A nanobody against a bacterial death domain-containing protein

The surface this nanobody covers is a helical face of a bacterial death domain-containing protein, where hydrophobic side chains lie among polar and charged ones. Structures and binding outcomes here are all computed predictions, not experimental measurements.

Target: MPAVVVANEWVETARLFGDPENVITDALRNYSIEQCQQRINQAVAQITGYKQQYHCDYKHFHRAIQIDESFLTQIEAQNPLWEEDTMEWEYWLEEQQVWLNRLGDILRR

Starting nanobody: QVQLVETGGGLVQPGGSLRLSCTASGFTISDYIMTWYRQAPGKQRELVAVISPDSGFINYTDSVRGRFTISRDNTKNMVYLQMNSLKPEDTAVYYCNVLDGSSWGQGTQVTVSS

Numbering is sequential along each chain rather than by an antibody scheme. Edited residues belong to the binder, and the residues they contact belong to the target. Each trial is compared with the baseline, the best design so far.

Q: Binder Phe57 in CDR2 rests on target Leu100, while Leu99 in CDR3 meets Gln37, Ile40 and Asn41. Is Phe57Arg/Leu99Ser predicted to weaken or strengthen binding?

A: Weaken, greatly. The model cannot place this variant reliably, so its contacts are unknown. Removing hydrophobic side chains from both loops may be the cause.

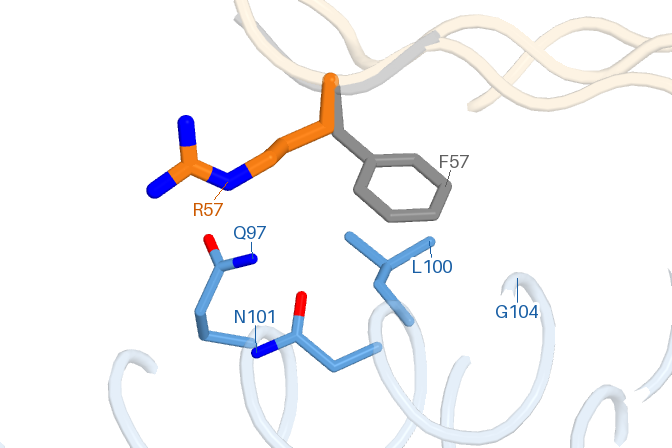
Phe57Arg laid onto the earlier pose near target Leu100 and Asn101, with the old side chain gray, the new one orange and the target blue. Dashes in these pictures mark polar contacts in a single prediction; the description keeps to bonds found in a majority of the models.

Q: Framework-adjacent Asn59 in CDR2 lies against target Gly104, and Gly101 in CDR3 has no stable partner. Is Asn59Thr/Gly101Lys neutral for predicted binding?

A: No, it's beneficial, and becomes the baseline. Thr59 stays against Gly104, Lys101 grazes Gln37, and binder Phe57 gains target Asn101. Compact threonine may suit the flat spot at glycine, though neither edit is isolated.

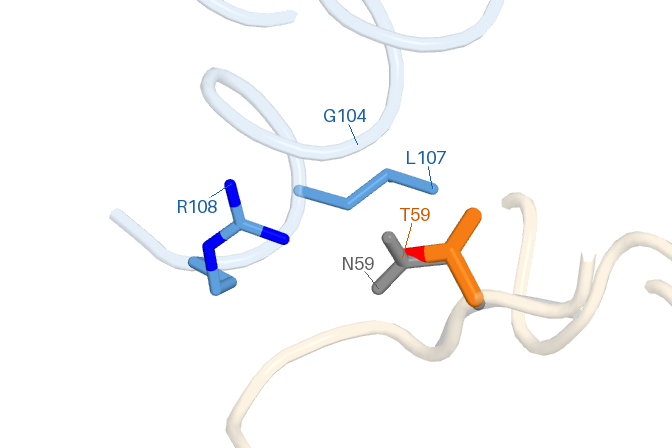
Asn59Thr beside target Gly104, Leu107 and Arg108.

Q: Ile33 in CDR1 touches target Leu100, and binder Asp100 hydrogen-bonds to Asn41. Is Ile33Val/Asp100Gly a predicted gain, loss or wash?

A: A gain, and both edits carry forward. Val33 keeps Leu100, while Gly100 only skims the target. Binder Tyr32 reaches Val44, Val50 reaches Leu103, and the Leu99 backbone bonds to Asn41. Smaller side chains may let their neighbours settle closer.

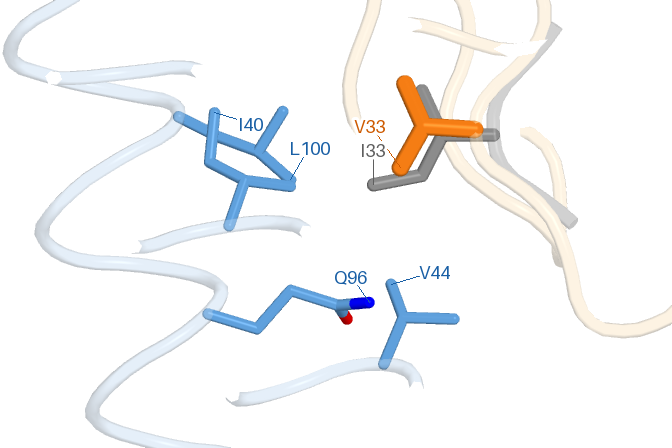
Ile33Val with target Ile40, Val44 and Leu100.

Q: Binder Tyr32 leans on target Val44, and Val50 on Leu103. With Tyr32Arg/Val50Thr, would the binder be expected to hold more firmly?

A: No, far less firmly. Both replacements make only faint contact. Polar groups probably make poor partners for these hydrophobic target residues.

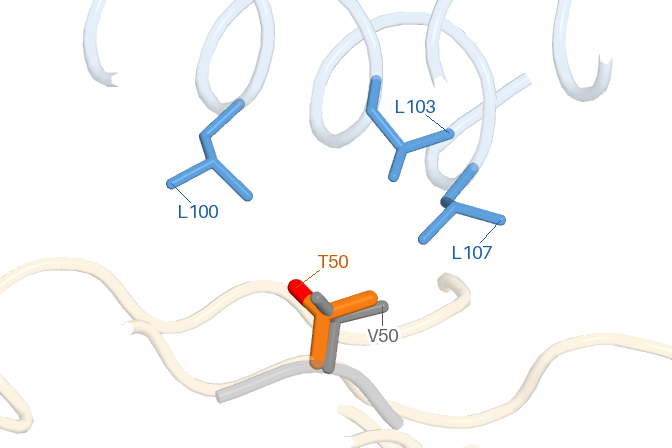
Val50Thr near target Leu100, Leu103 and Leu107.

Q: At the same contacts with target Val44 and Leu103, does Tyr32Asn/Val50Tyr weaken or strengthen modelled binding?

A: It weakens it sharply. Asn32 hardly reaches Val44. Tyr50 touches Leu100, Leu103 and Leu107 and bonds to the target backbone, but binder Leu47 loses Leu103 and Asp62 loses its backbone bond to Leu107. The ring may crowd its neighbours.

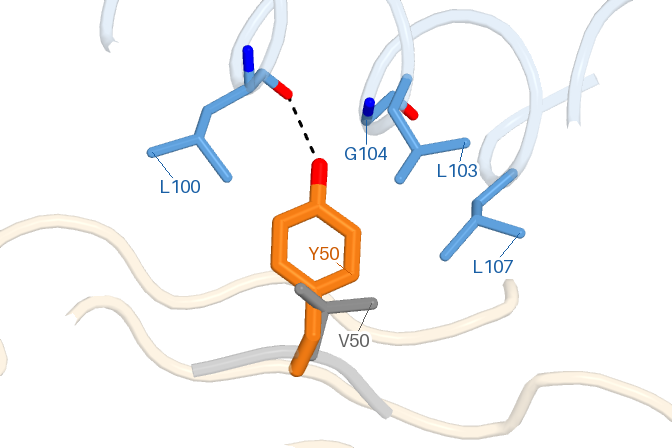
Val50Tyr among target Leu100, Leu103, Gly104 and Leu107.

Q: In CDR1, Ser30 brushes target Lys51 and Asp31 forms a salt bridge with it. Is Ser30Trp/Asp31Trp predicted to be neutral?

A: No, it's detrimental. Trp30 remains peripheral, Trp31 spreads over Thr48, Lys51 and Gln52, and binder Tyr32 loses Val44. The added surface apparently cannot make up for the missing charge pair.

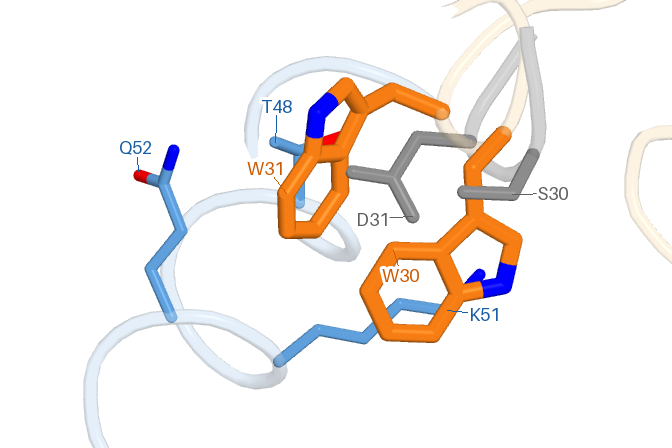
Asp31Trp and Ser30Trp beside target Thr48, Lys51 and Gln52.

Q: In CDR2, Pro53 grazes target Gln96 and Thr59 sits against Gly104. What is predicted for Pro53Tyr/Thr59Tyr: gain, loss or wash?

A: A large loss. Tyr53 hydrogen-bonds to Gln97 and Tyr59 moves to Leu107, but the pose shifts, and binder Leu47 and Val50 both leave Leu103. The rings may be too bulky for the earlier fit.

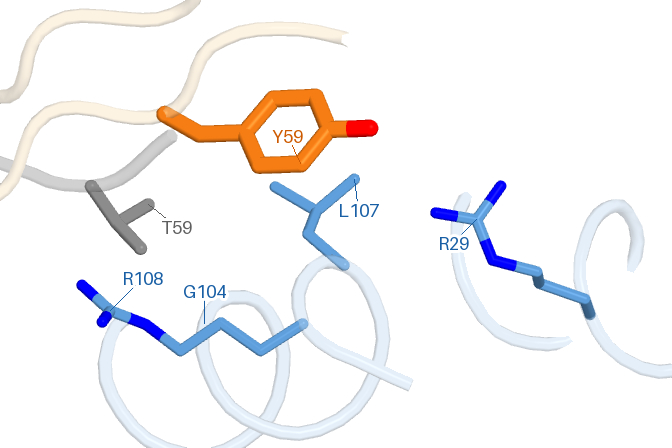
Thr59Tyr near target Gly104, Leu107 and Arg108.

Q: Binder Val33 contacts target Leu100, and Gly100 skims Gln37 and Asn41. Would Val33Tyr/Gly100Glu give a firmer predicted hold?

A: No, a less firm one. Tyr33 adds Val44 and a hydrogen bond to Gln96, and Glu100 engages Asn41. However, the Lys51 salt bridge disappears, along with the binder's Tyr32 and Val50 contacts, suggesting that extra bulk displaces nearby residues.

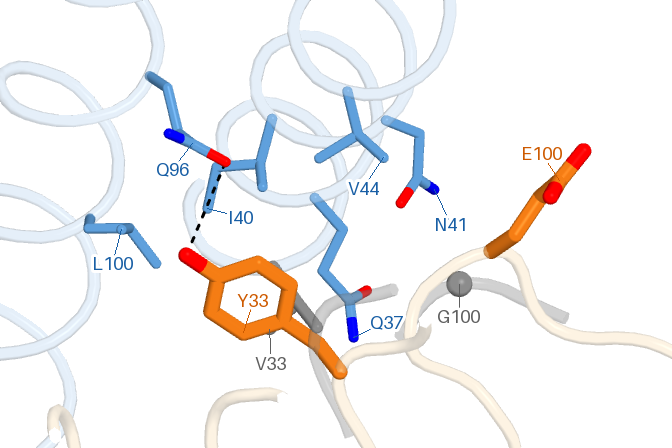
Val33Tyr and Gly100Glu with target Asn41, Val44, Gln96 and Leu100.

Q: Binder Tyr32 touches target Val44. Leu99 touches Gln37, Ile40 and Leu103, with its backbone bonded to Asn41. Should Tyr32Val/Leu99Asn weaken or strengthen computed binding?

A: Strengthen, making this the baseline. Val32 keeps Val44. Asn99 retains the backbone bond and adds hydrogen bonds to Asn41 and to the side chain and backbone of Gln37, while binder Lys101 settles against Asn41. An amide can both donate and accept hydrogen bonds, which probably suits these target amides, though Val32 may contribute.

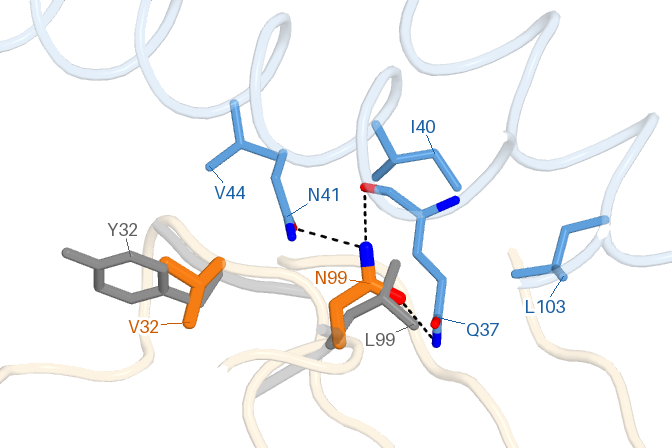
Leu99Asn and Tyr32Val with target Gln37, Asn41 and Val44.

Q: Binder Thr35 lightly touches target Gln37, as Pro53 does Gln96. Is Thr35Val/Pro53Leu a neutral change in the model?

A: No, it's very detrimental. Val35 has no lasting contact. Leu53 reaches Val44, but binder Val32 loses that partner, Val33 loses Leu100, and Thr61 loses its bond to Arg29. Proline may help by shaping the loop.

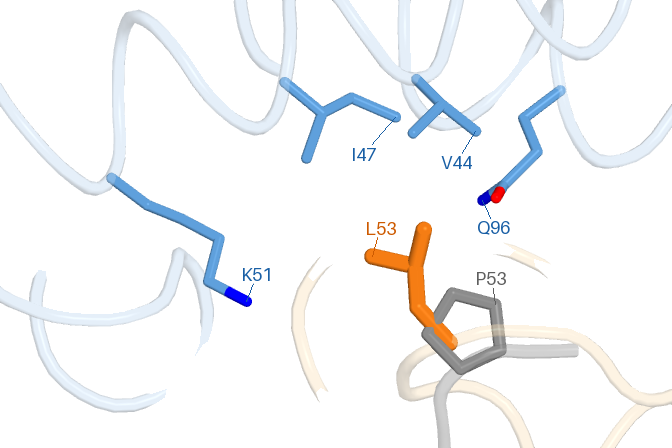
Pro53Leu near target Val44, Lys51 and Gln96.

Q: Binder Thr59 covers target Gly104, and Asn99 hydrogen-bonds to Gln37 and Asn41. Does Thr59Met/Asn99Val come out as a predicted gain, loss or wash?

A: A heavy loss. Met59 still meets Gly104, and Val99 touches Gln37, Ile40 and Asn41 without hydrogen bonding. Losing those bonds is a likely cost, and binder Val33 and Val50 also slip off their target leucines.

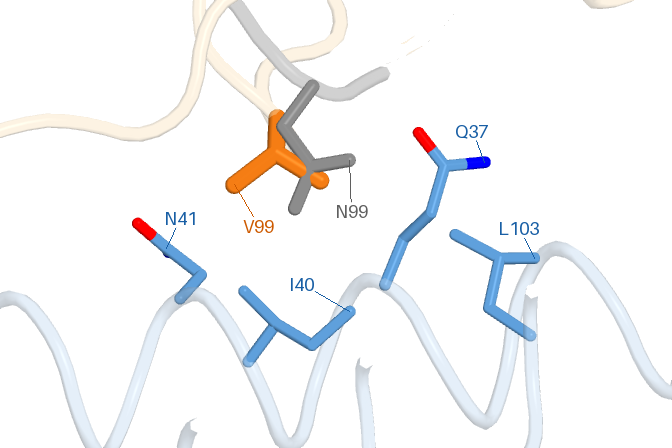
Asn99Val beside target Gln37, Ile40 and Asn41.

Q: Binder Thr35 sits at the edge of target Gln37, and Val50 against Leu103. Would Thr35Arg/Val50Leu be expected to tighten the hold?

A: No, it would loosen it greatly. Arg35 bonds to Gln37 and Asn41, while binder Asn99 loses its bonds to Gln37. Leu50 switches to Leu100, which Val33 loses. The newcomers seem to compete with their neighbours for partners.

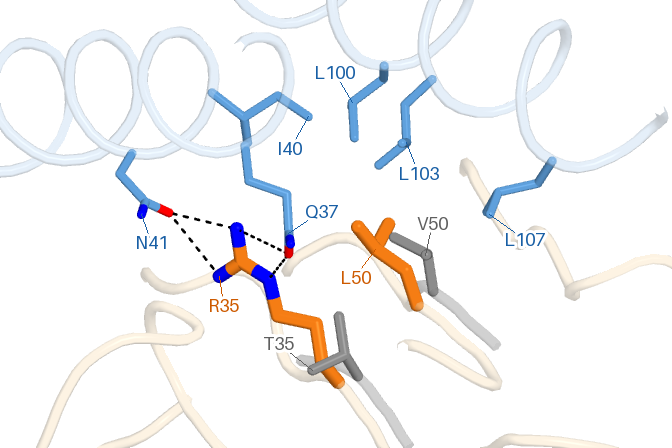
Val50Leu and Thr35Arg with target Gln37, Asn41, Leu100 and Leu103.

Q: Binder Asp31 touches target Thr48 and pairs with Lys51, while Ser52 grazes Leu100. Does Asp31Glu/Ser52Phe weaken or strengthen predicted binding?

A: It weakens it severely, and no dependable pose emerges. Glutamate keeps the charge, so a lack of room for phenylalanine is plausible, but there are no contacts to confirm it.

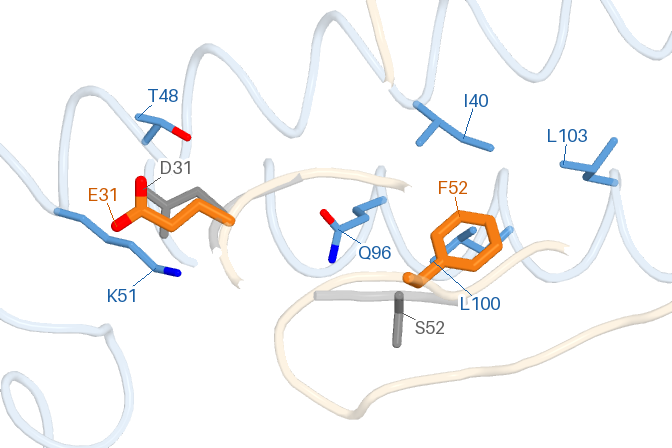
Ser52Phe and Asp31Glu laid onto the earlier pose near target Lys51 and Leu100.

Q: Binder Phe57 covers target Leu100 and Asn101, and Asn99 bonds to Gln37 and Asn41. Is Phe57Leu/Asn99Asp expected to be neutral?

A: No, it's strongly detrimental. Leu57 keeps Leu100 but trades Asn101 for Gln97, and Asp99 scarcely meets its partners. Aspartate resembles asparagine in shape, but its charge and lack of a side-chain donor may explain the lost bonds.

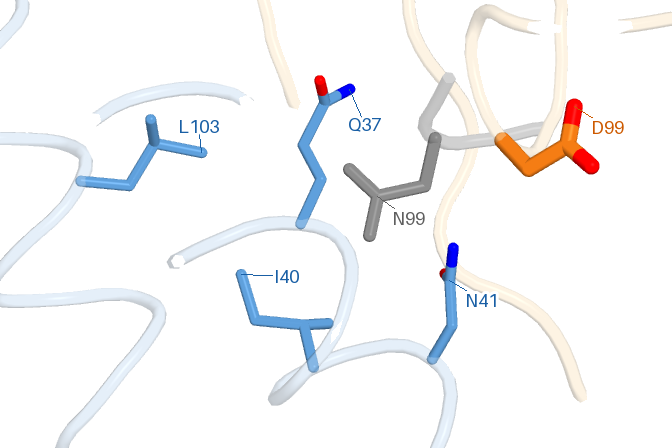
Asn99Asp facing target Gln37 and Asn41.

Q: Binder Ser30 brushes target Lys51, and Phe57 lies over Leu100 and Asn101. For Ser30Gln/Phe57Tyr, is the prediction gain, loss or wash?

A: A wash, so the baseline stays. Gln30 finds no stable partner. Tyr57 preserves the ring's contacts and bonds to the Leu100 backbone, suggesting that either aromatic residue fits.

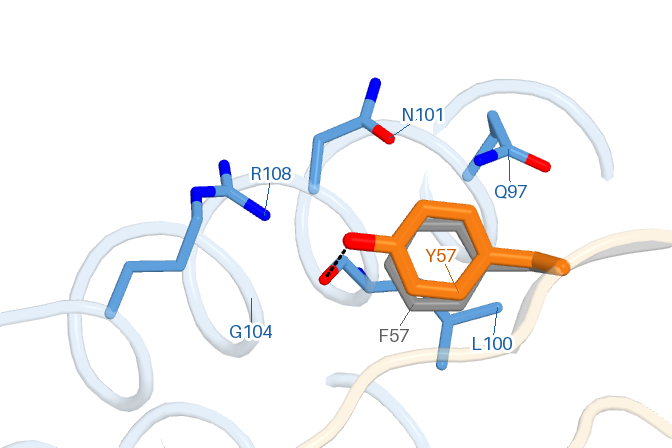
Phe57Tyr over target Leu100, Asn101 and Gly104.

Q: Binder Val33 now touches target Ile40 and Leu100, and Ser52 just reaches Leu100. With Val33Leu/Ser52Thr, would the modelled hold be firmer?

A: No, less firm. Thr52 presses on Leu100, but Leu33 keeps only Ile40, and binder Val32 and Val50 lose their partners. Even modest enlargement may upset this closely fitted patch.

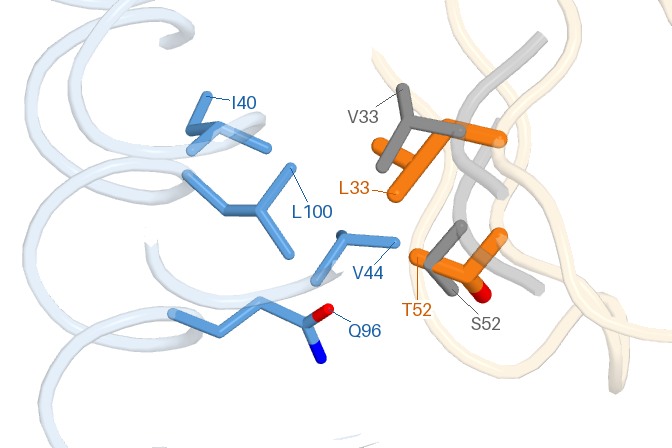
Val33Leu and Ser52Thr with target Ile40, Val44 and Leu100.

Q: Binder Asn99 bonds to target Gln37 and Asn41, and Gly100 skims Gln37. Is Asn99Leu/Gly100Asn predicted to weaken or strengthen binding?

A: Weaken, by a wide margin. Leu99 meets Gln37 and Ile40, and Asn100 touches Gln37, but the hydrogen bonds from position 99 vanish. An amide one position along apparently cannot substitute.

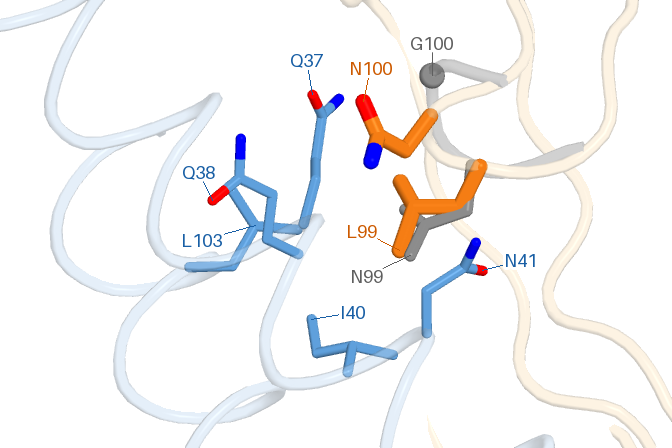
Asn99Leu and Gly100Asn beside target Gln37, Ile40 and Asn41.

Q: Binder Asp31 engages target Thr48 and Lys51, and Ser52 lies just by Leu100. Is Asp31Ser/Ser52Thr neutral for computed binding?

A: No, it's highly detrimental. Thr52 again meets Leu100, but Ser31 forms no salt bridge, and binder Val32 and Val33 lose their hydrophobic partners. Ser52Thr costs less when paired with Val33Leu, hinting that Asp31 helps anchor CDR1.

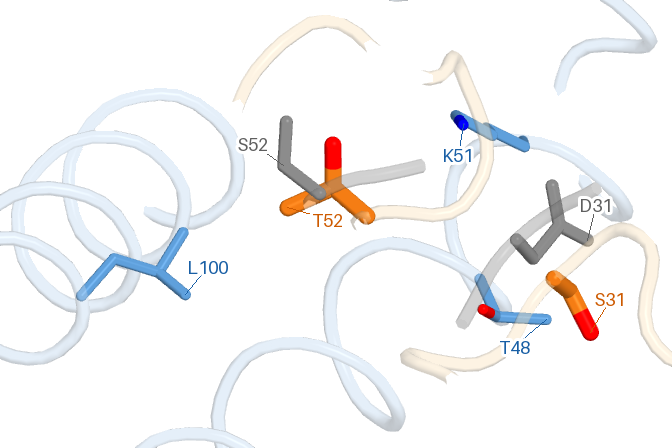
Asp31Ser and Ser52Thr with target Thr48, Lys51 and Leu100.

Q: Binder Val33 spans target Ile40 and Leu100, with Ser52 grazing the latter. Is Val33Leu/Ser52Asn a predicted gain, loss or wash?

A: A large loss. Leu33 keeps only Leu100, Asn52 has no steady partner, and binder Val32 and Val50 again lose theirs. Since Leu33 fares less badly with Thr52, asparagine seems the poorer fit beside this target leucine.

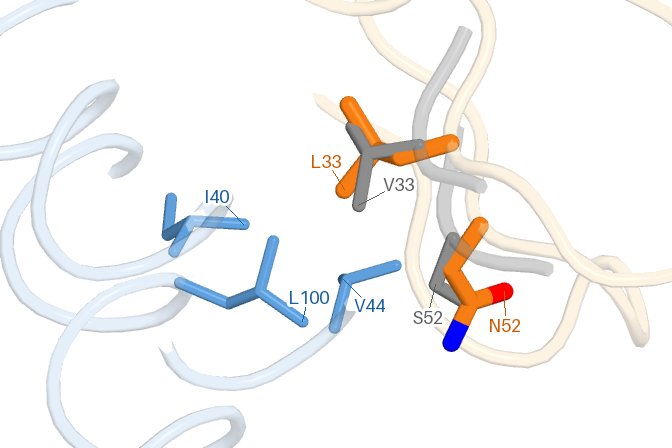
Val33Leu and Ser52Asn near target Ile40, Val44 and Leu100.

The best design overall carries Tyr32Val/Ile33Val/Asn59Thr/Leu99Asn/Asp100Gly/Gly101Lys. It is predicted to bind far better than the start, with a confidently modelled interface.

Final nanobody: QVQLVETGGGLVQPGGSLRLSCTASGFTISDVVMTWYRQAPGKQRELVAVISPDSGFITYTDSVRGRFTISRDNTKNMVYLQMNSLKPEDTAVYYCNVNGKSSWGQGTQVTVSS

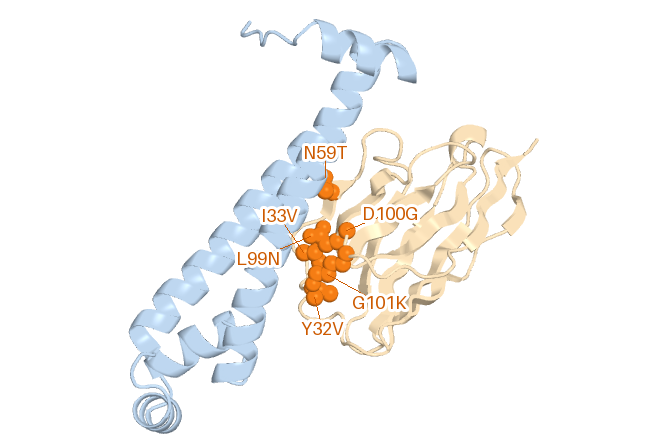
The whole final complex, with the target pale blue, the binder pale orange and side chains that differ from the start as orange spheres.

Because the edits come in pairs, preferences at single positions are inferences. Over the target's hydrophobic patch of Ile40, Val44, Leu100 and Leu103, the predictions favor compact valines at binder positions 32, 33 and 50, with an aromatic ring at 57 covering Leu100 and Asn101. They favor a neutral amide, binder Asn99, facing target Gln37 and Asn41, followed by Gly100 and Lys101. Binder Asp31 supplies a negative charge for target Lys51, and a small Thr59 suits Gly104.

The unedited framework completes the modelled interface. Binder Leu47 covers target Leu103 and Leu107, and Tyr37, Gln44, Thr61 and the Asp62 backbone hydrogen-bond to target Gln37, Asn30, Arg29 and Leu107 respectively.

The predictions argue against enlarging binder positions 33, 50, 52 and 59, putting arginine or asparagine at 32, and replacing Asp31, Thr35, Pro53 or Asn99. Above all, they disfavor gaining a contact at the expense of those its neighbours already make.